User: How can a binder grip a loop-rich site where arginines, acidic side chains and aromatic rings sit close together? The target is a Streptomyces Fe2OG dioxygenase domain-containing protein, and the binder is a nanobody, numbered sequentially.

Target: MPSSTADLALEWRESAAGVFTTDSVPTNLTDRMQRVILDSPLWAPAPFGLRAQQSVDVTRRVQQHIPRTRMTDTMLELAEYVTHAVQQAGERLLTGGAASELCVLEYQHTRSGDSFPWHRDSSPERPRCFTMVLYLPYGELRGGATQFQLAESGEPDFEVTARQGRVMLFRSELRHRGQTVSSGDKYALVANFRLRT

Starting nanobody: QVQLVESGGGLVQAGGSLRLSCAASGYIDSYDYMGWFRQAPGKEREGVAAMDLEDGSTLYADSVKGRFTISRDKGKNTVYLQMDSLKPEDTATYYCAAFHIRTVFSGYSHWGQGTQVTVSS

Predicted complex (target, then binder):
């Protein structure tokens, strides 16, 4: 198990205001992460999901997940290794150095034909400071970008392509959605954080 | 604190129509959605329709698409569910909710008390 002194050295770019990406996670790490989650029997319906962009089924999730409490030791070790490095970056880049704490950590799977509606990860009753997404798509993925409304318009005006091994780090109050997956399978590791004090 | 009050439920013949109303008090614009869920006896509560409170876009369950319409008053504190071409399988208790899509069935959502819709054949 890598220690905190062996943290990943990640190279970040600001892709839009409050949105950072990196493609510098080592391929052998992201390949291993993908392998341990692919075909796992631990996938379960997520409590909140949609079957298609024109329908709602908030009681019947089409998105699957493996929450932290169900992860194997290997899934958790790999997830925490990446998440720790990203948390340090989020504190530097998005909170001005203020300490954060992990609130949600899970693997997610969105099938072809599915999407996720517009939302924010932070709310007054459930505040969050930043969100991490590590993309681990399987097969030739089409669609499945993370789309944002950064201006106060009704249309998406920025997106991050769900490329294998890419990490996106963004302010949790930003309005975003999961673009419909038109082919392939979108896997991801997702985390969100709140300010510690 | 947000409070939600539903009205408009009742007994109707198959093929008929009803309009449900949900009046909200308090600040609801920080929520992602306001919408309608339903629960028939012995079944899980299911989503019916929702409206994005920021841009007014709408989401519908496949089973009601084309028959039900969610709308919001221009004053923005009341949502409606117009239910047309009602079927006996639409019989349920209908609940209004203000919610965030990721936490709809958690302590972070606000729910009305529910209103009964019964569709007779």
């Amino acid at each position: 198990m890598p220690s905190s002194t062996a943290d990943l050295a990640l190279e970040w770019r600001e892709s839009a205001a409050g949105v950072f990406t990196t493609d510098s996670v080592p391929t052998n790490l992201t390949d291993r992460m993908q392998r341990v989650i692919l075909d796992s029997p631990l996938w379960a319906p997520a409590p909140f999901g949609l079957r298609a962009q024109q329908s709602v089924d908030v009681t019947r999730r089409v998105q699957q997940h493996i929450p932290r409490t169900r992860m194997t030791d290997t899934m958790l070790e790999l997830a925490e290794y990446v998440t720790h490095a990203v948390q340090q970056a989020g504190e530097r880049l998005l909170t001005g150095g203020a300490a954060s704490e992990l609130c949600v950590l899970e693997y997610q799977h969105t099938r072809s034909g599915d999407s996720f509606p517009w939302h924010r990860d932070s709310s007054p009753e459930r505040p969050r400071c930043f969100t991490m997404v590590l993309y681990l798509p399987y097969g030739e993925l089409r669609g499945g970008a993370t789309q944002f409304q950064l201006a106060e318009s009704g249309e998406p005006d920025f997106e991050v392509t769900a490329r294998q091994g890419r990490v996106m780090l963004f302010r949790s109050e930003l309005r975003h959605r999961g673009q419909t997956v038109s082919s392939g399978d979108k896997y991801a590791l997702v985390a969100n954080f709140r300010l510690r004090t | 604190q947000v409070q939600l009050v539903e009205s408009g439920g009742g007994l109707v013949q198959a093929g008929g129509s009803l309009r449900l109303s949900c009046a909200a008090s308090g600040y609801i614009d920080s929520y992602d959605y306001m919408g309608w869920f339903r629960q028939a006896p012995g079944k899980e509560r299911e989503g019916v329709a929702a409206m994005d409170l920021e841009d007014g876009s709408t989401l519908y369950a496949d089973s009601v698409k084309g028959r039900f319409t969610i709308s919001r008053d221009k004053g923005k504190n009341t949502v409606y569910l117009q239910m047309d071409s009602l079927k006996p399988e639409d019989t349920a208790t209908y609940y209004c909710a203000a919610f965030h899509i990721r936490t709809v069935f958690s302590g972070y959502s606000h729910w009305g008390q529910g209103t009964q819709v019964t569709v007779s054949s």

Advisor: It must pair charges while covering nonpolar surface. At the start, binder Asp52, Glu54 and Asp55 in CDR2 form salt bridges with target Arg175, while CDR3's Ile101 rests against target Phe116, Pro117 and His119. All structures and binding outcomes here are computed, not measured.

User: In the first trial, do Asp29Ser, Tyr31His and Asp32Gln in CDR1, with Gly107Asp in CDR3, sacrifice binding strength?

Advisor: No, predicted strength improves, and this becomes the parent sequence. The pose shifts: His31 trades tyrosine's contact with target Glu125 for Arg120 and a hydrogen bond to Ser122's backbone. Gln32 leaves target His119 to hydrogen-bond with Glu125. Ser29 grazes that loop, and Asp107 finds no steady partner. Removing acids near target Glu125 may help, though no substitution is isolated.

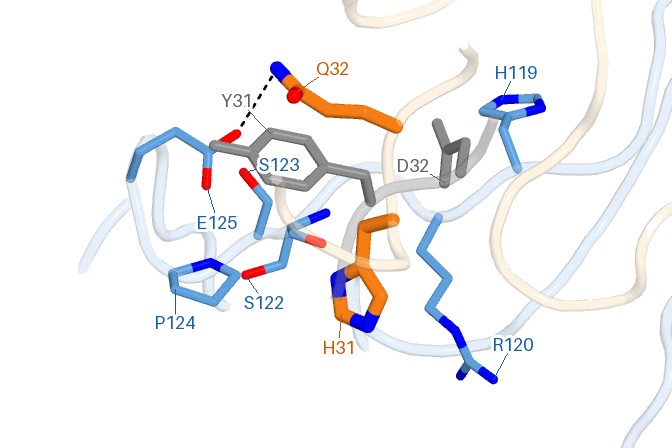
Tyr31His and Asp32Gln near target Arg120, Ser122 and Glu125, with old side chains gray, new ones orange and target residues blue. These views use one predicted model apiece and draw its polar contacts as dashes; only those that persist from model to model count as bonds in the text.

User: Is the Tyr27Phe, Asp55Pro variant worse at binding than the parent sequence?

Advisor: No, it is predicted to be about equivalent, so the parent stays. Phe27 loses a faint contact with target Pro124. In a shifted pose, Pro55 replaces the salt bridge to target Arg175 with a backbone hydrogen bond, suggesting this charge is dispensable.

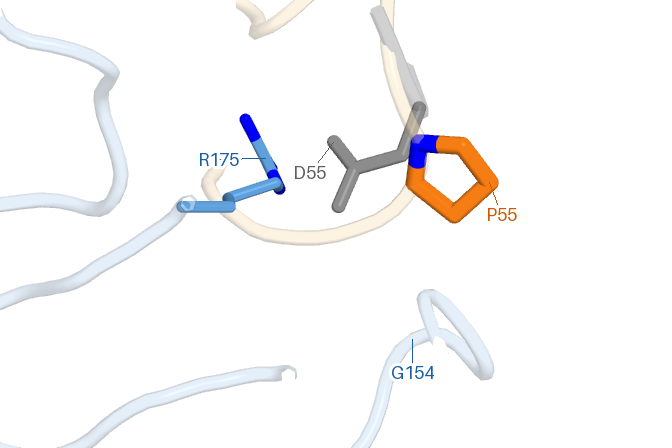
Asp55Pro beside target Arg175.

User: What do Arg102Lys and Thr103Glu in CDR3 do to binding?

Advisor: They strengthen predicted binding, and both are carried forward. Lys102 keeps arginine's packing against target Phe48, Phe116 and His119 but loses its hydrogen bond to Gln108. Glu103 exchanges a backbone hydrogen bond with target Pro47 for a salt bridge to Arg126, a charge pairing that plausibly contributes.

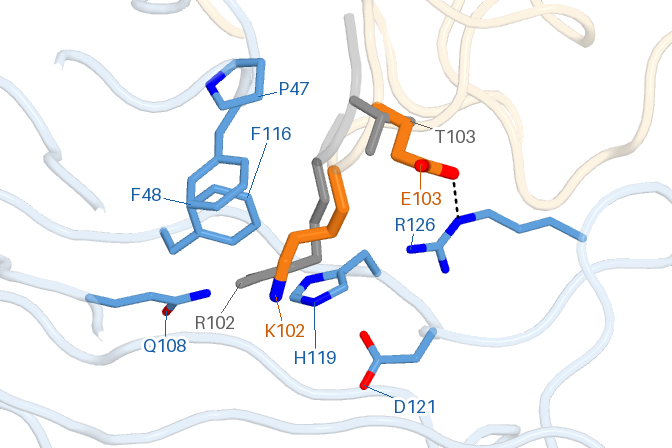
Arg102Lys and Thr103Glu near target Phe48, Phe116 and Arg126.

User: Do His100Asn and Tyr108Asp cost binding strength?

Advisor: Yes, predicted strength drops, and the parent stays. Asn100 loses histidine's hydrogen bond to the target's Arg120 backbone and its contact with Arg126. Tyr108 lay against target Glu125 and Arg126; Asp108 gains a salt bridge to the latter but puts an acid beside the former, which may be unfavorable.

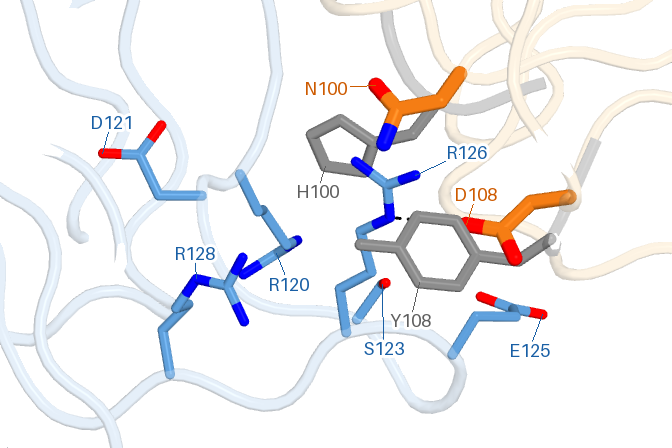
Tyr108Asp and His100Asn near target Arg120, Glu125 and Arg126.

User: Does the Ser29Leu, Tyr33His, Asp52Ala, His100Tyr variant bind worse than the parent sequence?

Advisor: Yes, far worse in the prediction. It cannot be placed reliably, so its contacts are unknown. The parent's Tyr33 hydrogen-bonds to the target's Trp118 backbone, Asp52 pairs with target Arg175, and His100 holds the target's Arg120 backbone. Disturbing these together may be too much.

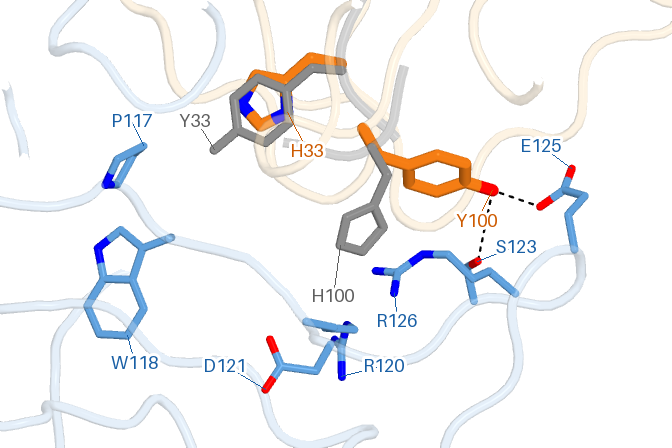
His100Tyr and Tyr33His near target Trp118, Arg120 and Arg126.

User: How do Ala50Gly, Asp52Ile, His100Tyr and Phe105His affect binding?

Advisor: They greatly weaken predicted binding. Ile52 only brushes target Trp118 and Arg175, with no charge for a salt bridge. Tyr100 swaps target Arg120 and Arg126 for hydrogen bonds to Ser123 and Glu125. Gly50 still grazes target Leu50, while His105 loses slight contacts with target Ala52 and Gln53. The missing charge pair is one possible cause.

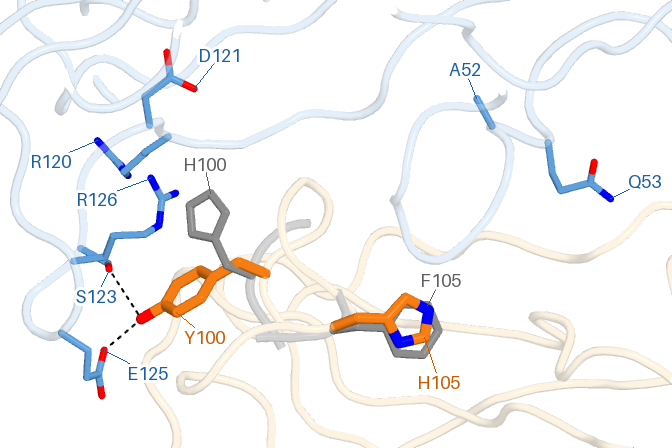
His100Tyr and Phe105His near target Gln53, Ser123 and Glu125.

User: Is strength sacrificed with Tyr33Pro and Asp52Asn?

Advisor: Yes, the predicted loss is large, and no dependable pose emerges. Proline lacks the hydroxyl that could bond to the target's Trp118 backbone, and asparagine lacks the charge that paired with target Arg175. Either could matter.

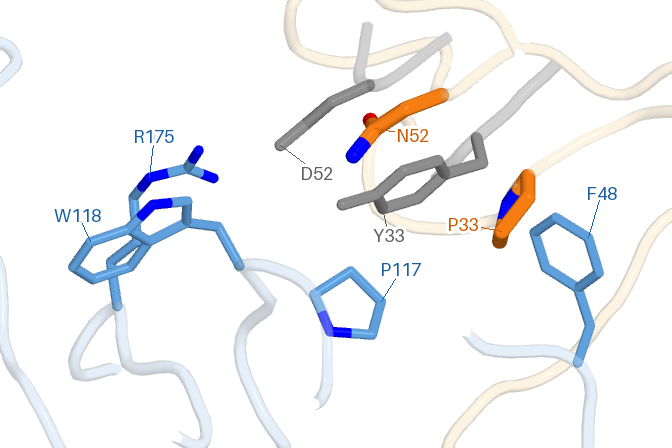
Asp52Asn and Tyr33Pro near target Trp118 and Arg175.

User: Is the His31Phe, Ile101Tyr variant a poorer binder than the parent sequence?

Advisor: Yes, it is predicted to be much poorer, with its placement uncertain. Phenylalanine cannot reproduce His31's hydrogen bond to target Ser122, and tyrosine may be too bulky where Ile101 fits against target Gly49, Phe116, Pro117 and His119.

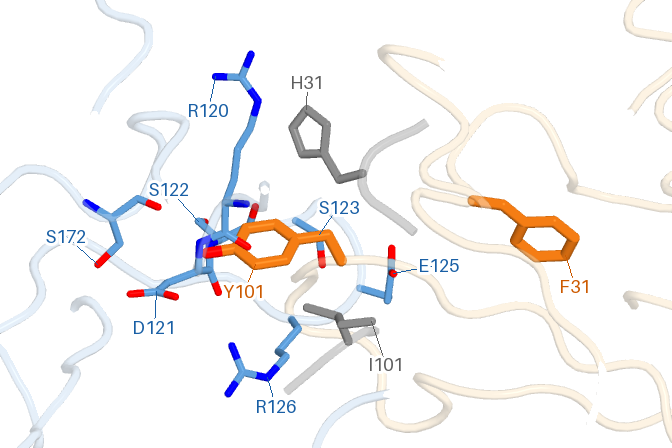
Ile101Tyr and His31Phe laid onto the earlier design's pose, near target Arg120, Ser122 and Ser123.

User: What happens to binding with His100Gly and Val104Pro?

Advisor: Predicted binding weakens sharply. The pose moves, and Gly100 loses hold of target Arg120 and Arg126. Pro104 still meets target Phe48 but loses valine's contact with Gly49 and its backbone hydrogen bond to Pro47, as might be expected without a backbone NH.

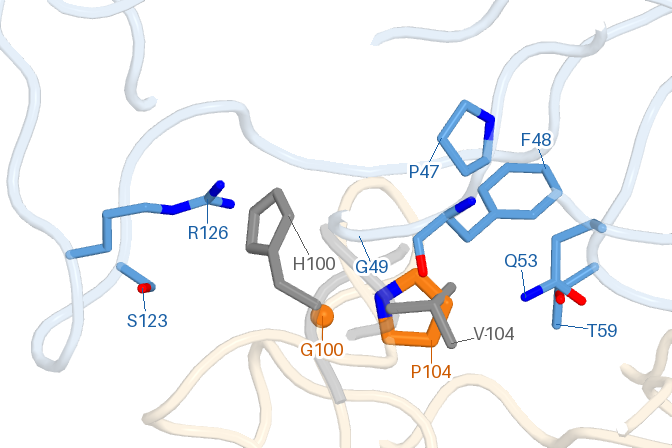
Val104Pro and His100Gly near target Pro47, Phe48 and Arg126.

User: Do Phe105Val and Tyr108Asp give up binding strength?

Advisor: Yes, predicted strength falls. Position 105 goes from skimming target Ala52 and Gln53 to skimming only Gln53. Asp108 again pairs with target Arg126, and binder Gln32 again loses target Glu125. The new salt bridge seems a poor exchange for tyrosine's ring.

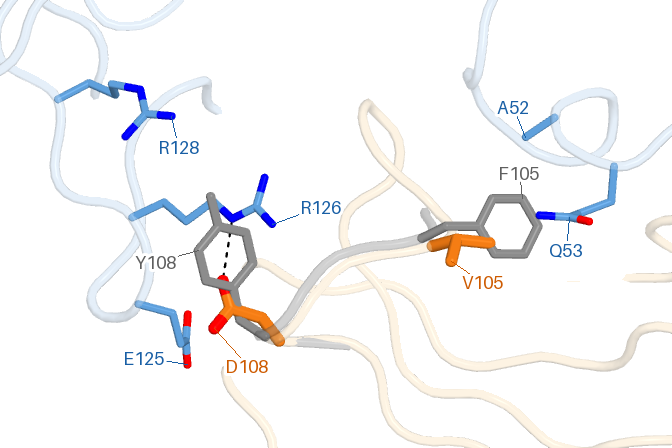
Tyr108Asp and Phe105Val near target Gln53, Glu125 and Arg126.

User: Does the Asp55Leu, Lys102Trp variant fall behind the parent sequence?

Advisor: Yes, its modelled binding is worse. Leu55 replaces a salt bridge with packing against target Trp118 and Arg175. The pose shifts, and Trp102 lies against target Arg126 instead of Phe48, Phe116 and His119. Since proline was tolerated at binder position 55, tryptophan's bulk is the likelier cause.

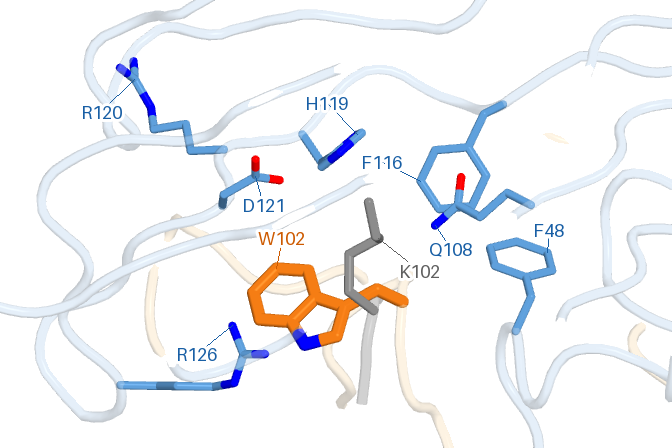
Lys102Trp near target Phe48, Phe116 and Arg126.

User: What do Val104Ile and Tyr108His do to binding?

Advisor: They weaken predicted binding. Ile104 keeps target Gly49 but loses Phe48 and the backbone bond to Pro47. His108 keeps target Glu125 but loses Arg126, as does binder His100. Even these modest substitutions appear to loosen the fit.

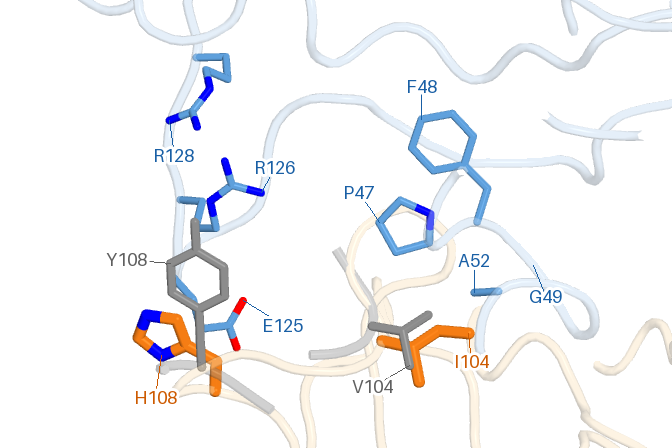
Val104Ile and Tyr108His near target Phe48, Gly49 and Arg126.

User: Do Tyr33Asn, Leu59Ala, Ile101Gly and Tyr108Trp sacrifice strength?

Advisor: Yes, heavily in the prediction, and the complex is too uncertain to read. The first three shrink side chains that met the target's Phe116 to His119 stretch, probably stripping away support, while the fourth enlarges the ring beside target Glu125 and Arg126.

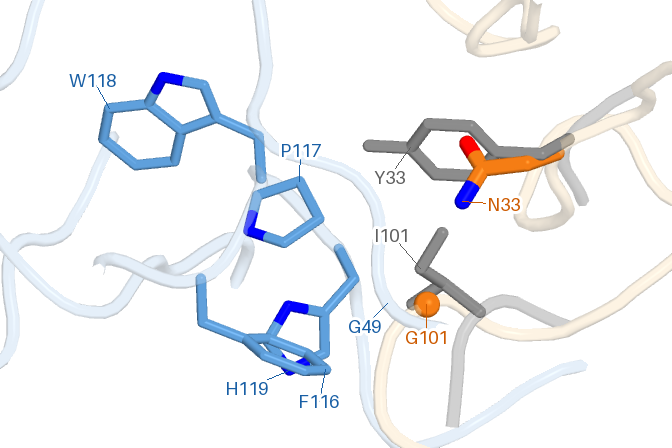
Ile101Gly and Tyr33Asn near target Phe116, Pro117 and Trp118.

User: Is the Glu103Leu, Tyr108Arg variant worse than the parent sequence?

Advisor: Yes, it is expected to bind far worse. Leu103 still touches target Arg126 but cannot form a salt bridge. Arg108 trades tyrosine's packing for a hydrogen bond to the target's Glu125 backbone. Removing an acid and adding a base near target Arg126 likely spoils the charge match.

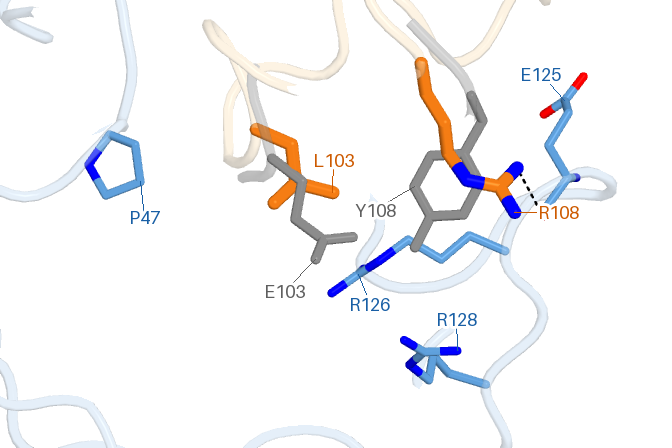
Tyr108Arg and Glu103Leu near target Glu125, Arg126 and Arg128.

User: What is the effect of Leu59Phe and Lys102Gly?

Advisor: They strengthen predicted binding, giving a new parent sequence. Phe59 keeps target Pro117 but leaves Leu50, and Gly102 retains only light contact with target Phe48 and Phe116. Those losses do not explain the gain. However, the pose shifts and binder Ser29 now hydrogen-bonds to target Glu125, so glycine may let the loops settle differently.

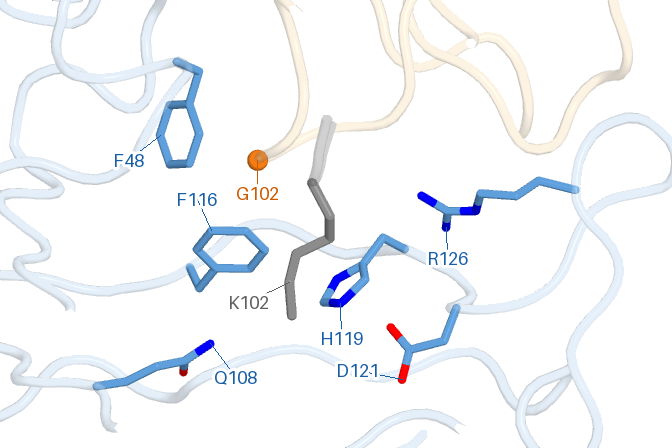
Lys102Gly near target Phe48, Phe116 and His119.

User: Do Tyr27Lys and Phe59Ile cost strength?

Advisor: Yes, predicted strength declines, so neither is kept. Lys27 loses tyrosine's glancing contacts with target Pro124 and Glu125. Ile59 touches target Leu50 as well as Pro117, but the pose moves and binder Ser29 loses its hydrogen bonds to target Glu125, which may outweigh the added packing.

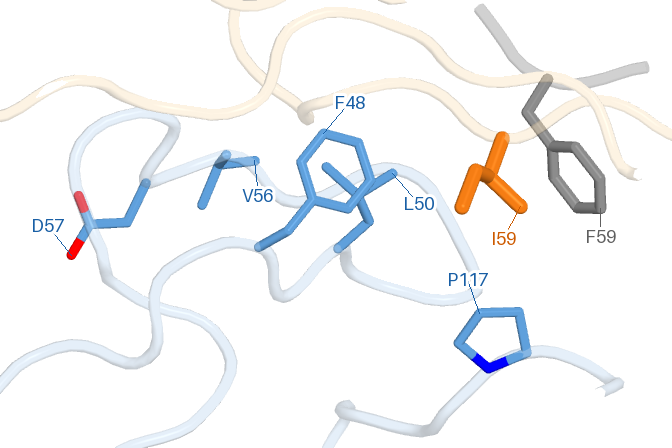
Phe59Ile near target Leu50 and Pro117.

User: Which design is best overall?

Advisor: The parent sequence with Phe59 and Gly102, which also carries Ser29, His31, Gln32, Glu103 and Asp107. It is predicted to bind far better than the start, with a confidently modelled interface.

Final nanobody: QVQLVESGGGLVQAGGSLRLSCAASGYISSHQYMGWFRQAPGKEREGVAAMDLEDGSTFYADSVKGRFTISRDKGKNTVYLQMDSLKPEDTATYYCAAFHIGEVFSDYSHWGQGTQVTVSS

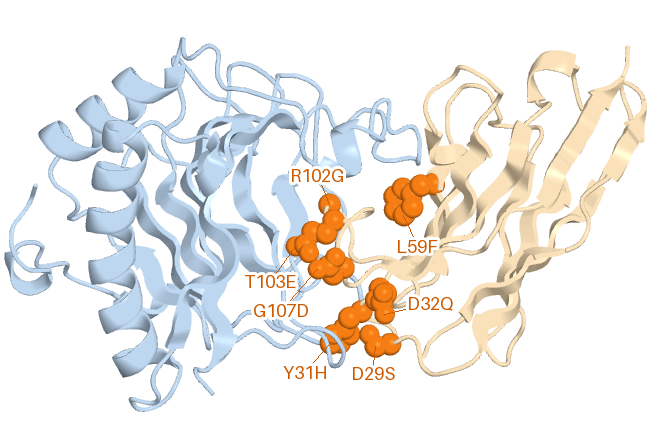
The whole final complex, with the target pale blue, the binder pale orange and side chains that differ from the start as orange spheres.

User: What does this target want from a binder?

Advisor: The predictions favor acids facing its arginines: binder Asp52 and Glu54 at target Arg175, with Glu54 also reaching Arg120, and binder Glu103 at target Arg126 and Arg128. They favor polar side chains along the target's Ser122 to Glu125 loop, supplied by Ser29, His31, Gln32 and His100, with Tyr108's ring against target Glu125 and Arg126. Binder Tyr33 bonds to the target's Trp118 backbone. Nonpolar packing comes from Ile101 and Phe59 around target Pro117, and from Val104 and Phe105 at target Phe48. Binder position 102 needs no side chain.

The predictions discourage neutralizing binder Asp52 or Glu103, replacing Tyr33, His100 or Tyr108, resizing Ile101 or Val104, and placing tryptophan at 102. Because every trial combines substitutions, these individual preferences remain inferences.